Mutating a nanobody against a bacterial PilT domain protein

The target is a bacterial PilT domain protein: MKLLLDTHVLIWVFDGSADLATTAKEVIADGRNEVFVSAVTAWEIAIKRSLGKLELRGDYQRGLTLYRFTPLAISTEHALATETLPPHHADPFDRLLIAQATLEGLTIISRDARFADYGVELIKA

The starting nanobody, numbered sequentially rather than by an antibody scheme, is: QLQLVESGGGLVQAGGSMRLSCAASRNIEDDPVGWHRQAPGKQRELVAKISILTISYADSVKGRFTISRDNTKNTVYLQMNSLKVEDTAVYYCAATEPLSLPTYWGQGTQVTVSS

Here is the predicted structure of the unmutated complex.
């Protein structure tokens, strides 16, 4: 499977959080699956750090390498596709993840059940 | 397997300071590591956690305790300042390998804060 993590799921993975569902852990850890992390997540984390809402002690890129997560760039096509999404979310970060998942054929891993309202495949975190 | 050994516990007067050490049998630079404590008759609680992205503390110790890591010694520390009688507990170090199911625990070290 080709998976796309939302920002909260990535943070839970890095923290070793018990909040992440066992089923999601198993799918992410399965070496047969390809796990993507969007540049949207890097951007959201950067914003939280700049506002003092997240204290990073380690290297974000090192975290991606450790877990063999594939960075996913944002294309112009990804960005423009957000225009036609139904208005279920107001959060521009989530809307961009949905557009990327749709265009790239990715399954989203998230706790937010509303992602399924866009017709994307969702694995509950 | 990962082995964790706590040290540094003992008896200290209220208002004092103490540093606990958790020595790991391998490099744990990338592993989430937490300090937990269990007071008599209480459930074990997370006190402090250090991960690849974040450091966090329980509200009851925030501003008094500091978690840190020395990767050259494969050791995680808990600096405890302004100790209170309520901080009396067995302190345990715990580590989780990335995306691993088992959590590895140390044997614990007793901290006793006397008035």
């Amino acid at each position: 499977m080709k998976l796309l993590l939302d920002t909260h799921v990535l943070i839970w993975v890095f923290d070793g959080s018990a909040d992440l569902a066992t089923t999601a852990k198993e799918v992410i850890a399965d070496g047969r699956n390809e796990v993507f992390v969007s540049a949207v997540t890097a951007w959201e984390i950067a914003i939280k750090r700049s506002l003092g809402k997240l204290e990073l002690r380690g290297d974000y890129q090192r975290g991606l390498t450790l877990y063999r997560f594939t960075p996913l760039a944002i294309s112009t096509e990804h960005a423009l596709a957000t225009e036609t999404l139904p208005p279920h979310h107001a959060d521009p970060f989530d809307r961009l993840l949905i557009a990327q998942a749709t265009l790239e054929g990715l399954t989203i891993i998230s706790r937010d059940a509303r992602f399924a309202d866009y017709g994307v495949e969702l694995i509950k975190a | 397997q990962l082995q964790l050994v706590e040290s540094g516990g003992g008896l200290v007067q209220a208002g004092g300071s103490m540093r606990l050490s958790c020595a790991a049998s391998r490099n744990i630079e990338d592993d989430p590591v937490g300090w937990h404590r269990q007071a008599p008759g209480k459930q074990r609680e997370l006190v402090a956690k250090i991960s690849i992205l974040t450091i966090s503390y329980a509200d009851s110790v925030k501003g008094r305790f500091t978690i840190s890591r020395d990767n050259t010694k494969n050791t995680v520390y808990l600096q405890m300042n302004s100790l209170k009688v309520e901080d009396t507990a067995v302190y345990y170090c715990a580590a989780t390998e990335p995306l691993s199911l088992p959590t590895y625990w140390g044997q614990g070290t007793q901290v006793t804060v006397s008035s």

Every structure and binding outcome here comes from computation, not from experiment.

Would p.Ser51Gly, in the binder's CDR2, be worth keeping? Not especially; predicted binding barely changes, and the starting design remains the baseline. Ser51 hydrogen-bonds to target Asp15, whereas glycine only grazes it. Binder Ile52 gains a backbone hydrogen bond with target Phe14, while binder Leu99 loses part of its hydrophobic contact, so gains and losses may cancel.

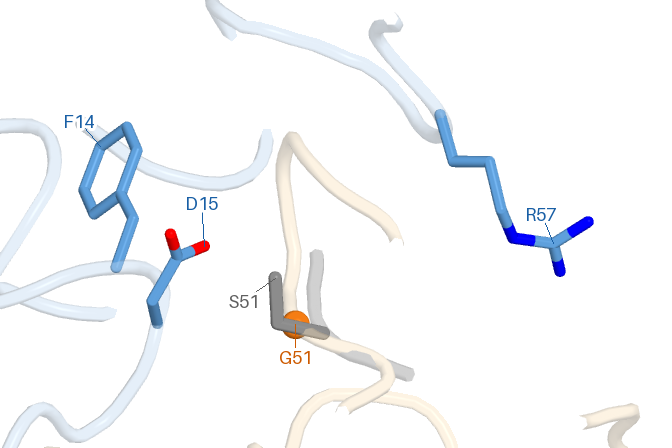
The p.Ser51Gly site, with the old residue in gray, the new one in orange, and target Phe14, Asp15 and Arg57 in blue. In every panel, a dashed line is a polar contact in that particular model; only those that persist from model to model count as bonds in the text.

Is it true that p.Pro32His/p.Pro98Met, in CDR1 and CDR3, would impair recognition of the target? No; predicted recognition holds steady, and the baseline stays. His32 hydrogen-bonds to target Tyr67 and the Phe14 backbone, and Met98 reaches target Leu66 as well as Tyr67. However, binder positions 32 and 51 both let go of target Asp15, which may offset the additions.

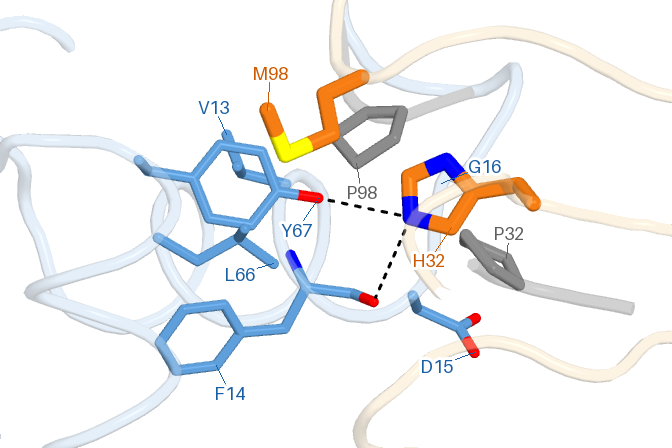
The p.Pro32His/p.Pro98Met sites beside target Phe14, Asp15, Gly16, Leu66 and Tyr67.

What is the predicted effect on binding of the CDR2 pair p.Ser51Asn/p.Leu53Tyr? Negative. In the baseline, Ser51 bonds to target Asp15, and Leu53 rests against the hydrophobic target residues Phe14 and Leu56. The mutant cannot be placed reliably on the target, so there are no new contacts to show which mutation is responsible. Neither is kept.

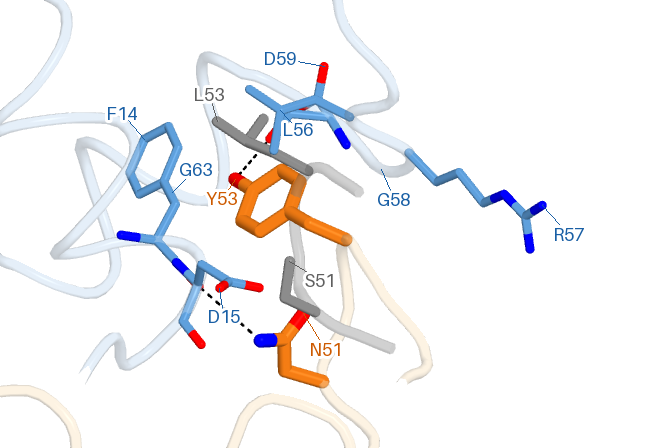
The p.Ser51Asn/p.Leu53Tyr sites with target Phe14, Asp15, Leu56 and Arg57.

How does the p.Leu53Lys/p.Pro98Phe mutant bind compared with the baseline? It is predicted to bind more weakly, and is set aside. Lysine brings a charge to where leucine meets target Phe14 and Leu56, while phenylalanine replaces a compact, rigid proline beside target Tyr67. Either could be costly, but the modelled arrangement is too uncertain to say.

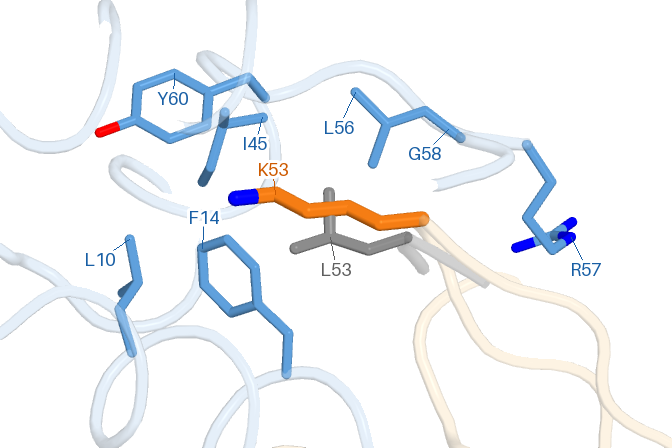
The p.Leu53Lys site near target Phe14, Ile45 and Leu56, with the mutant laid onto the earlier design's pose.

In the model, does p.Leu53Phe tighten or loosen the complex? It tightens it greatly, and this mutant becomes the baseline. Phe53 retains leucine's contacts with target Phe14 and Leu56 and extends to Ile11, Asp15, Ile45 and Leu54. The larger nonpolar ring appears to fill a hydrophobic pocket that leucine only partly occupies. Nearby, binder Lys49 gains a hydrogen bond to the target's Gly16 backbone, and the binder backbone at positions 52 and 53 now bonds to target Asp15.

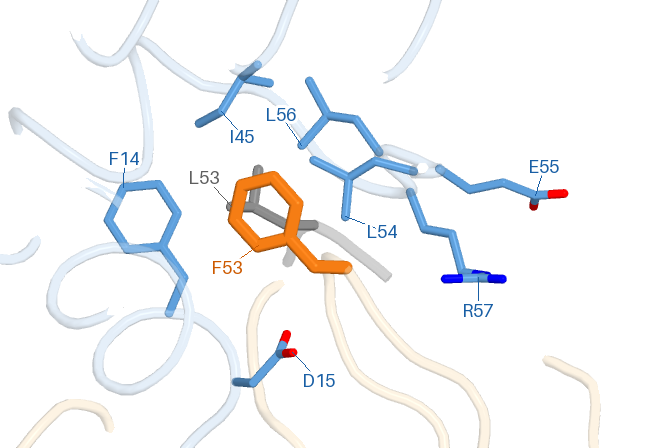
The p.Leu53Phe site among target Phe14, Asp15, Ile45, Leu54 and Leu56.

If p.Pro98Val/p.Leu99Val were adopted in CDR3, would it be worth keeping? Not particularly; computed binding is about the same, so the baseline stands. Val98 touches target Leu66 and Tyr67 just as proline does. The shorter Val99 gives up target Val13, Ile28 and Ala29, keeps Tyr67 and adds Arg68 as the binder shifts. This part of the loop seems to tolerate small nonpolar replacements.

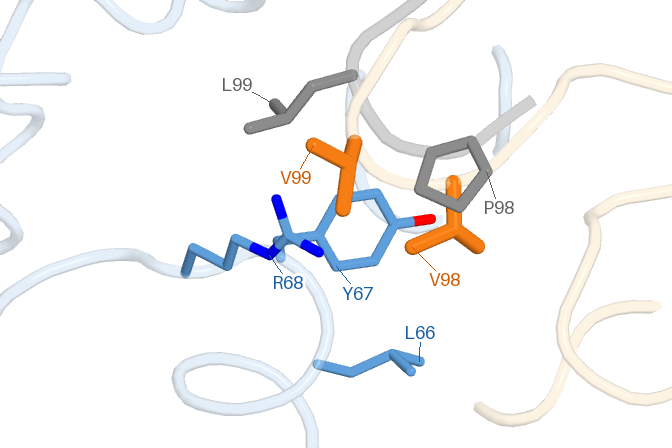
The p.Pro98Val/p.Leu99Val sites by target Leu66, Tyr67 and Arg68, with the old binder laid onto the new pose.

Would p.Lys49Glu/p.Leu101Phe, in CDR2 and CDR3, impair recognition? Yes, the model predicts that it would, and the pair is dropped. Lys49 donates hydrogen bonds to the target backbone at Asp15 and Gly16; glutamate cannot, and it puts a negative charge beside Asp15. Leu101 only brushes target Lys25, whereas Phe101 lies against Val13, Lys25, Ile28, Ala29 and Tyr67 in a shifted complex. Repulsion may outweigh that broader contact, though neither mutation is tested alone.

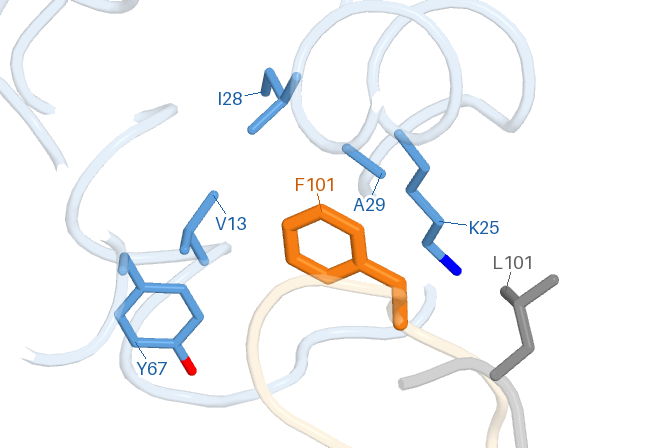
The p.Leu101Phe site with target Val13, Lys25, Ile28, Ala29 and Tyr67.

What is the expected effect of p.Pro32Asn/p.Ile52Thr on binding? Strongly negative, so the baseline is unchanged. Pro32 sits against target Asp15, while Ile52 contacts target Phe14 and uses its backbone to bond with Asp15 and Arg57. Both replacements merely skim the target, and the binder moves. Losing nonpolar bulk beside Phe14 is a plausible cause, but removing the rigid proline may also matter.

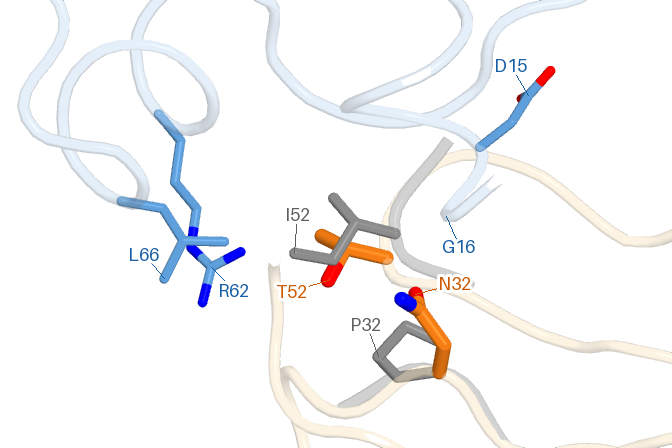
The p.Pro32Asn/p.Ile52Thr sites near target Asp15, Gly16, Arg62 and Leu66, with the old binder laid onto the new pose.

How does p.Pro98Trp/p.Leu99Ile compare with the baseline? Its predicted binding is far weaker, and it is not carried forward. The original CDR3 residues share target Tyr67, with Pro98 also meeting Leu66 and Leu99 reaching Val13, Ile28 and Ala29. No dependable arrangement emerges for the mutant. Tryptophan may be too bulky where methionine and valine are tolerated, but its effect cannot be separated from that of isoleucine.

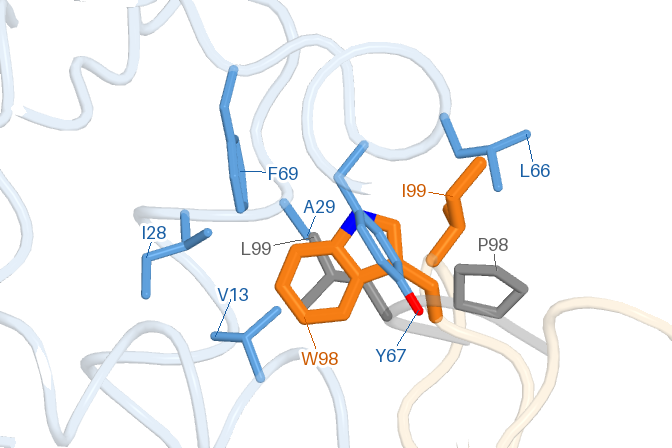
The p.Pro98Trp/p.Leu99Ile sites with target Val13, Ile28, Ala29, Leu66 and Tyr67.

Does p.Leu101Gln tighten or loosen the modelled complex? It loosens it considerably, so leucine stays. Leu101 makes only glancing contact with target Lys25, and glutamine makes no lasting contact, a difference too small to explain the result. The cost may be indirect: in CDR2, Lys49 and Ser51 lose hydrogen bonds to the target backbone, and Ile52 leaves target Phe14.

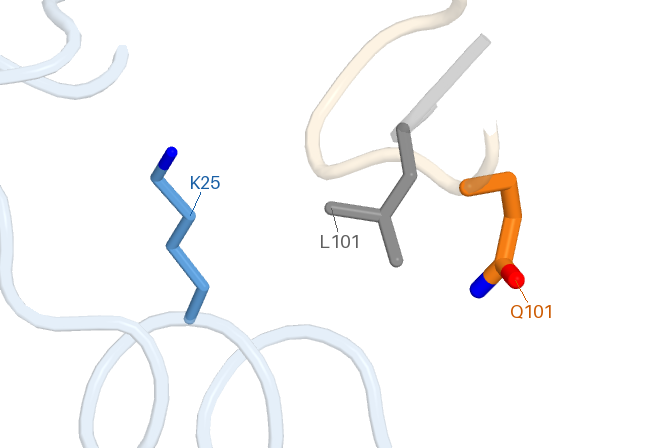
The p.Leu101Gln site beside target Lys25.

Would the CDR2 pair p.Ser51Asn/p.Thr54Arg be worth adopting? No, predicted binding declines with it. Ser51 and Thr54 both hydrogen-bond to target Asp15. Their replacements look attractive, since Asn51 also bonds to Asp15, and Arg54 forms a salt bridge with it and reaches target Glu55. Yet the binder shifts, its Glu29 loses a salt bridge to target Arg62, and its Lys49 loses its bonds to the target backbone. Those losses may exceed the local gains.

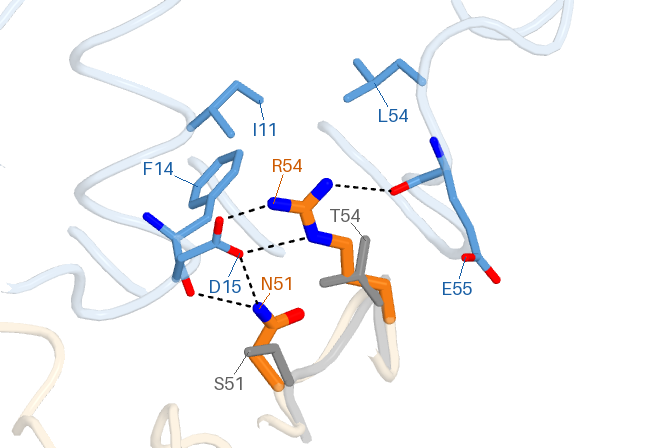
The p.Ser51Asn/p.Thr54Arg sites by target Phe14, Asp15 and Glu55, with the old binder laid onto the new pose.

Is it true that p.Ser51Gly/p.Leu99Pro would impair recognition? No; predicted recognition improves, and both mutations join the baseline. Gly51 gives up serine's bond to the target's Asp15 backbone. Pro99 trades target Val13, Ile28 and Ala29 for Arg68 while keeping Tyr67. Elsewhere, binder Asp30, Pro32 and Leu101 settle against target Leu66, Gly16 and Lys25, respectively. Glycine and proline alter which backbone shapes are accessible, so the loops may seat better. Glycine alone is neutral in the starting design, but neither mutation is isolated on this background.

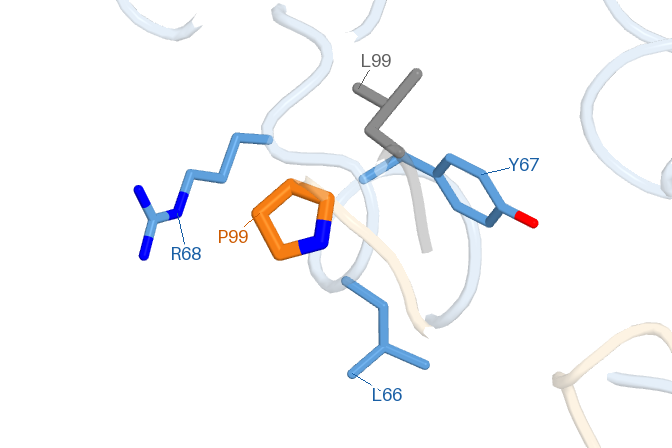
The p.Leu99Pro site near target Leu66, Tyr67 and Arg68, with the old binder laid onto the new pose.

What is the computed effect of p.Ile50Val/p.Ser100Phe, in CDR2 and CDR3, on binding? Sharply negative, and neither is retained. Ile50 lightly touches target Arg57, and valine has no stable contact. Ser100 grazes target Ala29, while the much larger phenylalanine still only grazes Ala29 and Arg68. Binder Asp30 loses some contact with target Arg62, but these small differences do not account for so large a decline.

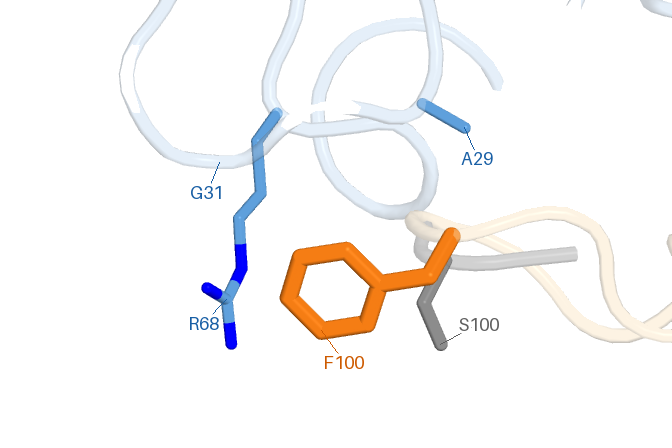
The p.Ser100Phe site with target Ala29, Gly31 and Arg68.

How does the p.Ile52Phe/p.Thr103Asp mutant bind relative to the baseline? It is predicted to bind more tightly, and takes over as the baseline. Phe52 preserves isoleucine's backbone hydrogen bonds and its contacts with target Phe14 and Leu56, then adds Gly58 and Gly63. Lacking side chains, these glycines may leave room for a flat ring. In CDR3, Thr103 has no persistent contact, whereas Asp103 just reaches the oppositely charged target Lys25. Either mutation could contribute.

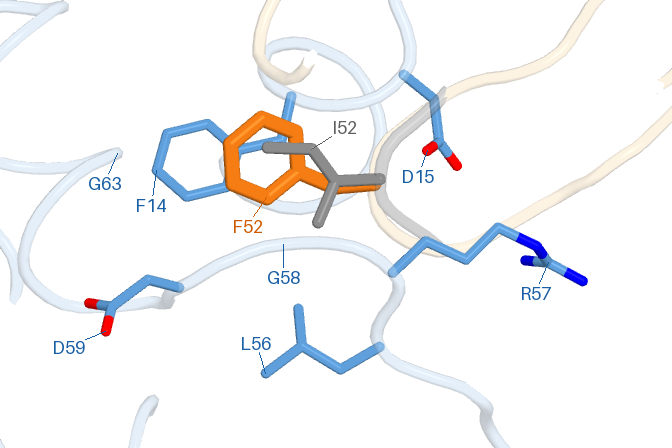
The p.Ile52Phe site among target Phe14, Leu56, Arg57, Gly58 and Gly63.

In the model, does p.Phe53Asn tighten or loosen the complex? It loosens it greatly, so phenylalanine remains. Asn53 still has backbone hydrogen bonds and touches target Phe14 and Leu56, but no longer reaches Ile11, Ile45 or Leu54. A new salt bridge between binder Asp103 and target Lys25 does not compensate. This single mutation supports the inference that the pocket needs a large nonpolar side chain.

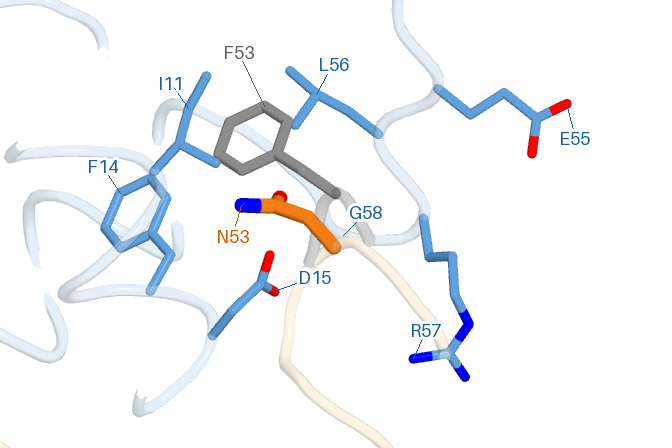
The p.Phe53Asn site with target Ile11, Phe14, Asp15, Leu56 and Arg57.

If p.Lys49Gln/p.Phe53Glu were adopted, would it be worth keeping? No, predicted binding falls steeply. Gln49 still bonds to the target's Gly16 backbone, as lysine does. Glu53 finds a salt bridge with target Arg49, but loses the ring's hydrophobic contacts with Ile11, Phe14, Ile45 and Leu56. Given the asparagine result, the missing ring is the likelier cause, although glutamine's share is unknown.

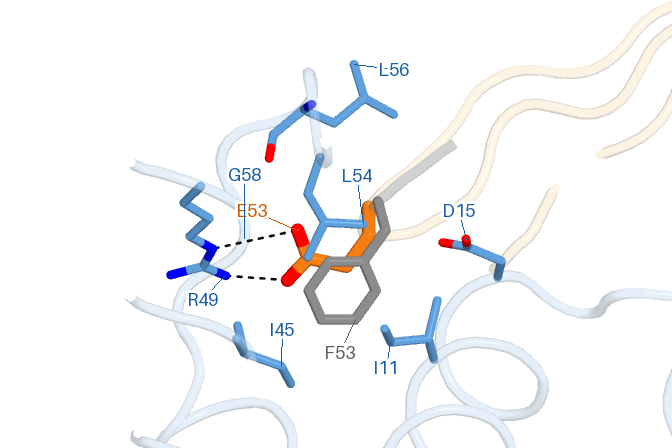
The p.Phe53Glu site with target Ile11, Ile45, Arg49, Leu54 and Leu56.

Would p.Asp30Ile/p.Pro99Arg, in CDR1 and CDR3, impair recognition? Yes, modelled recognition suffers, and the baseline holds. Ile30 exchanges aspartate's salt bridge to target Arg62 for contacts with Gly63, Leu66 and Tyr67. Arg99 reaches further than proline, bonding to the target backbone at Ile28, Asn33 and Arg68, but brings its positive charge close to that of Arg68. Poorer charge pairing may outweigh the added contacts.

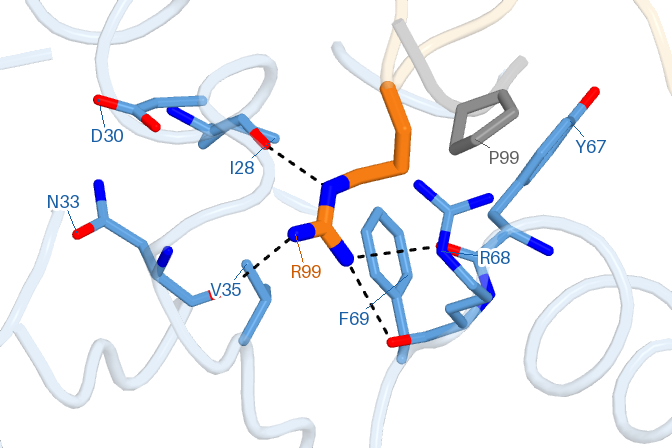
The p.Pro99Arg site among target Ile28, Asn33, Val35, Tyr67, Arg68 and Phe69.

What is the predicted effect on binding of p.Asp31Tyr/p.Ser56Thr, in CDR1 and CDR2? Positive, and both are kept. Asp31 has no lasting target contact, whereas Tyr31 rests on target Leu66, a suitable nonpolar partner for its ring. Neither serine nor threonine at binder position 56 engages the target steadily. Binder Asp30 leaves Leu66, while Phe52 gains target Asp59 and Tyr60. Tyrosine offers the more direct explanation, but is not tested separately.

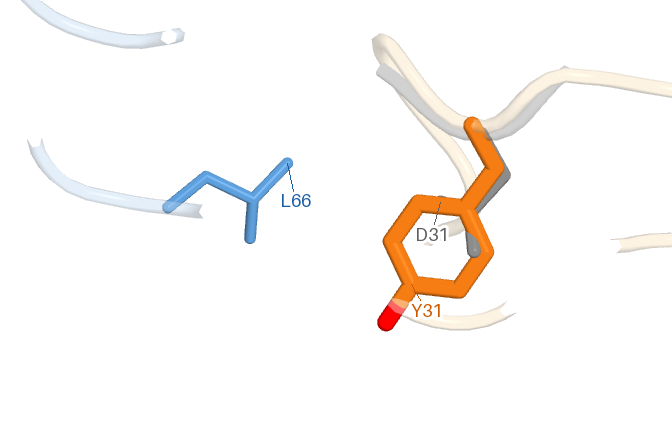
The p.Asp31Tyr site beside target Leu66.

The best design overall carries p.Asp31Tyr/p.Ser51Gly/p.Ile52Phe/p.Leu53Phe/p.Ser56Thr/p.Leu99Pro/p.Thr103Asp. It has a confidently modelled interface and is predicted to bind far better than the starting nanobody. Its sequence is: QLQLVESGGGLVQAGGSMRLSCAASRNIEDYPVGWHRQAPGKQRELVAKIGFFTITYADSVKGRFTISRDNTKNTVYLQMNSLKVEDTAVYYCAATEPPSLPDYWGQGTQVTVSS

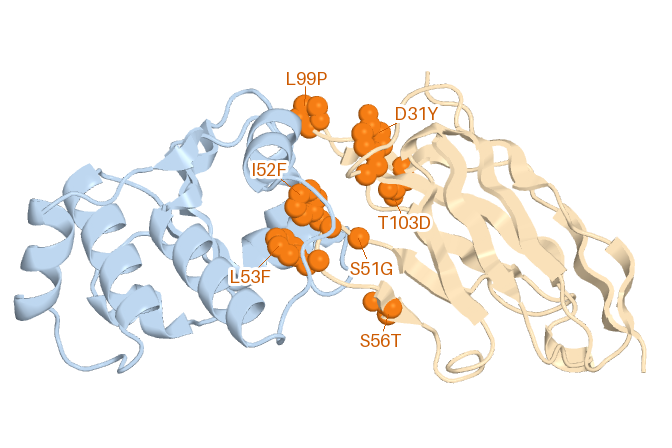
The whole final complex, with the target in pale blue, the binder in pale orange, and side chains that differ from the start as orange spheres.

Against this target, the predictions favor a hydrophobic anchor in CDR2. The clearest preference is for phenylalanine at binder position 53, among target Ile11, Phe14, Ile45, Leu54 and Leu56. Position 52 also suits a sizeable nonpolar residue, with phenylalanine reaching from target Phe14 to Gly63. Around the anchor, binder Thr54 and the loop backbone hydrogen-bond to target Asp15, and binder Lys49 donates a bond to target Gly16.

In CDR1, the favored design pairs acidic Glu29 and Asp30 with target Arg62 and places Tyr31 on target Leu66. In CDR3, it sets compact nonpolar residues at 98 and 99 against target Tyr67 and keeps leucine at 101. The predictions argue against polar or charged replacements at binder position 53 and glutamine at 101. Less certainly, because the evidence comes from paired mutations, they discourage threonine at 52, large aromatics at 98 or 100, and like charges beside target Asp15 or Arg68.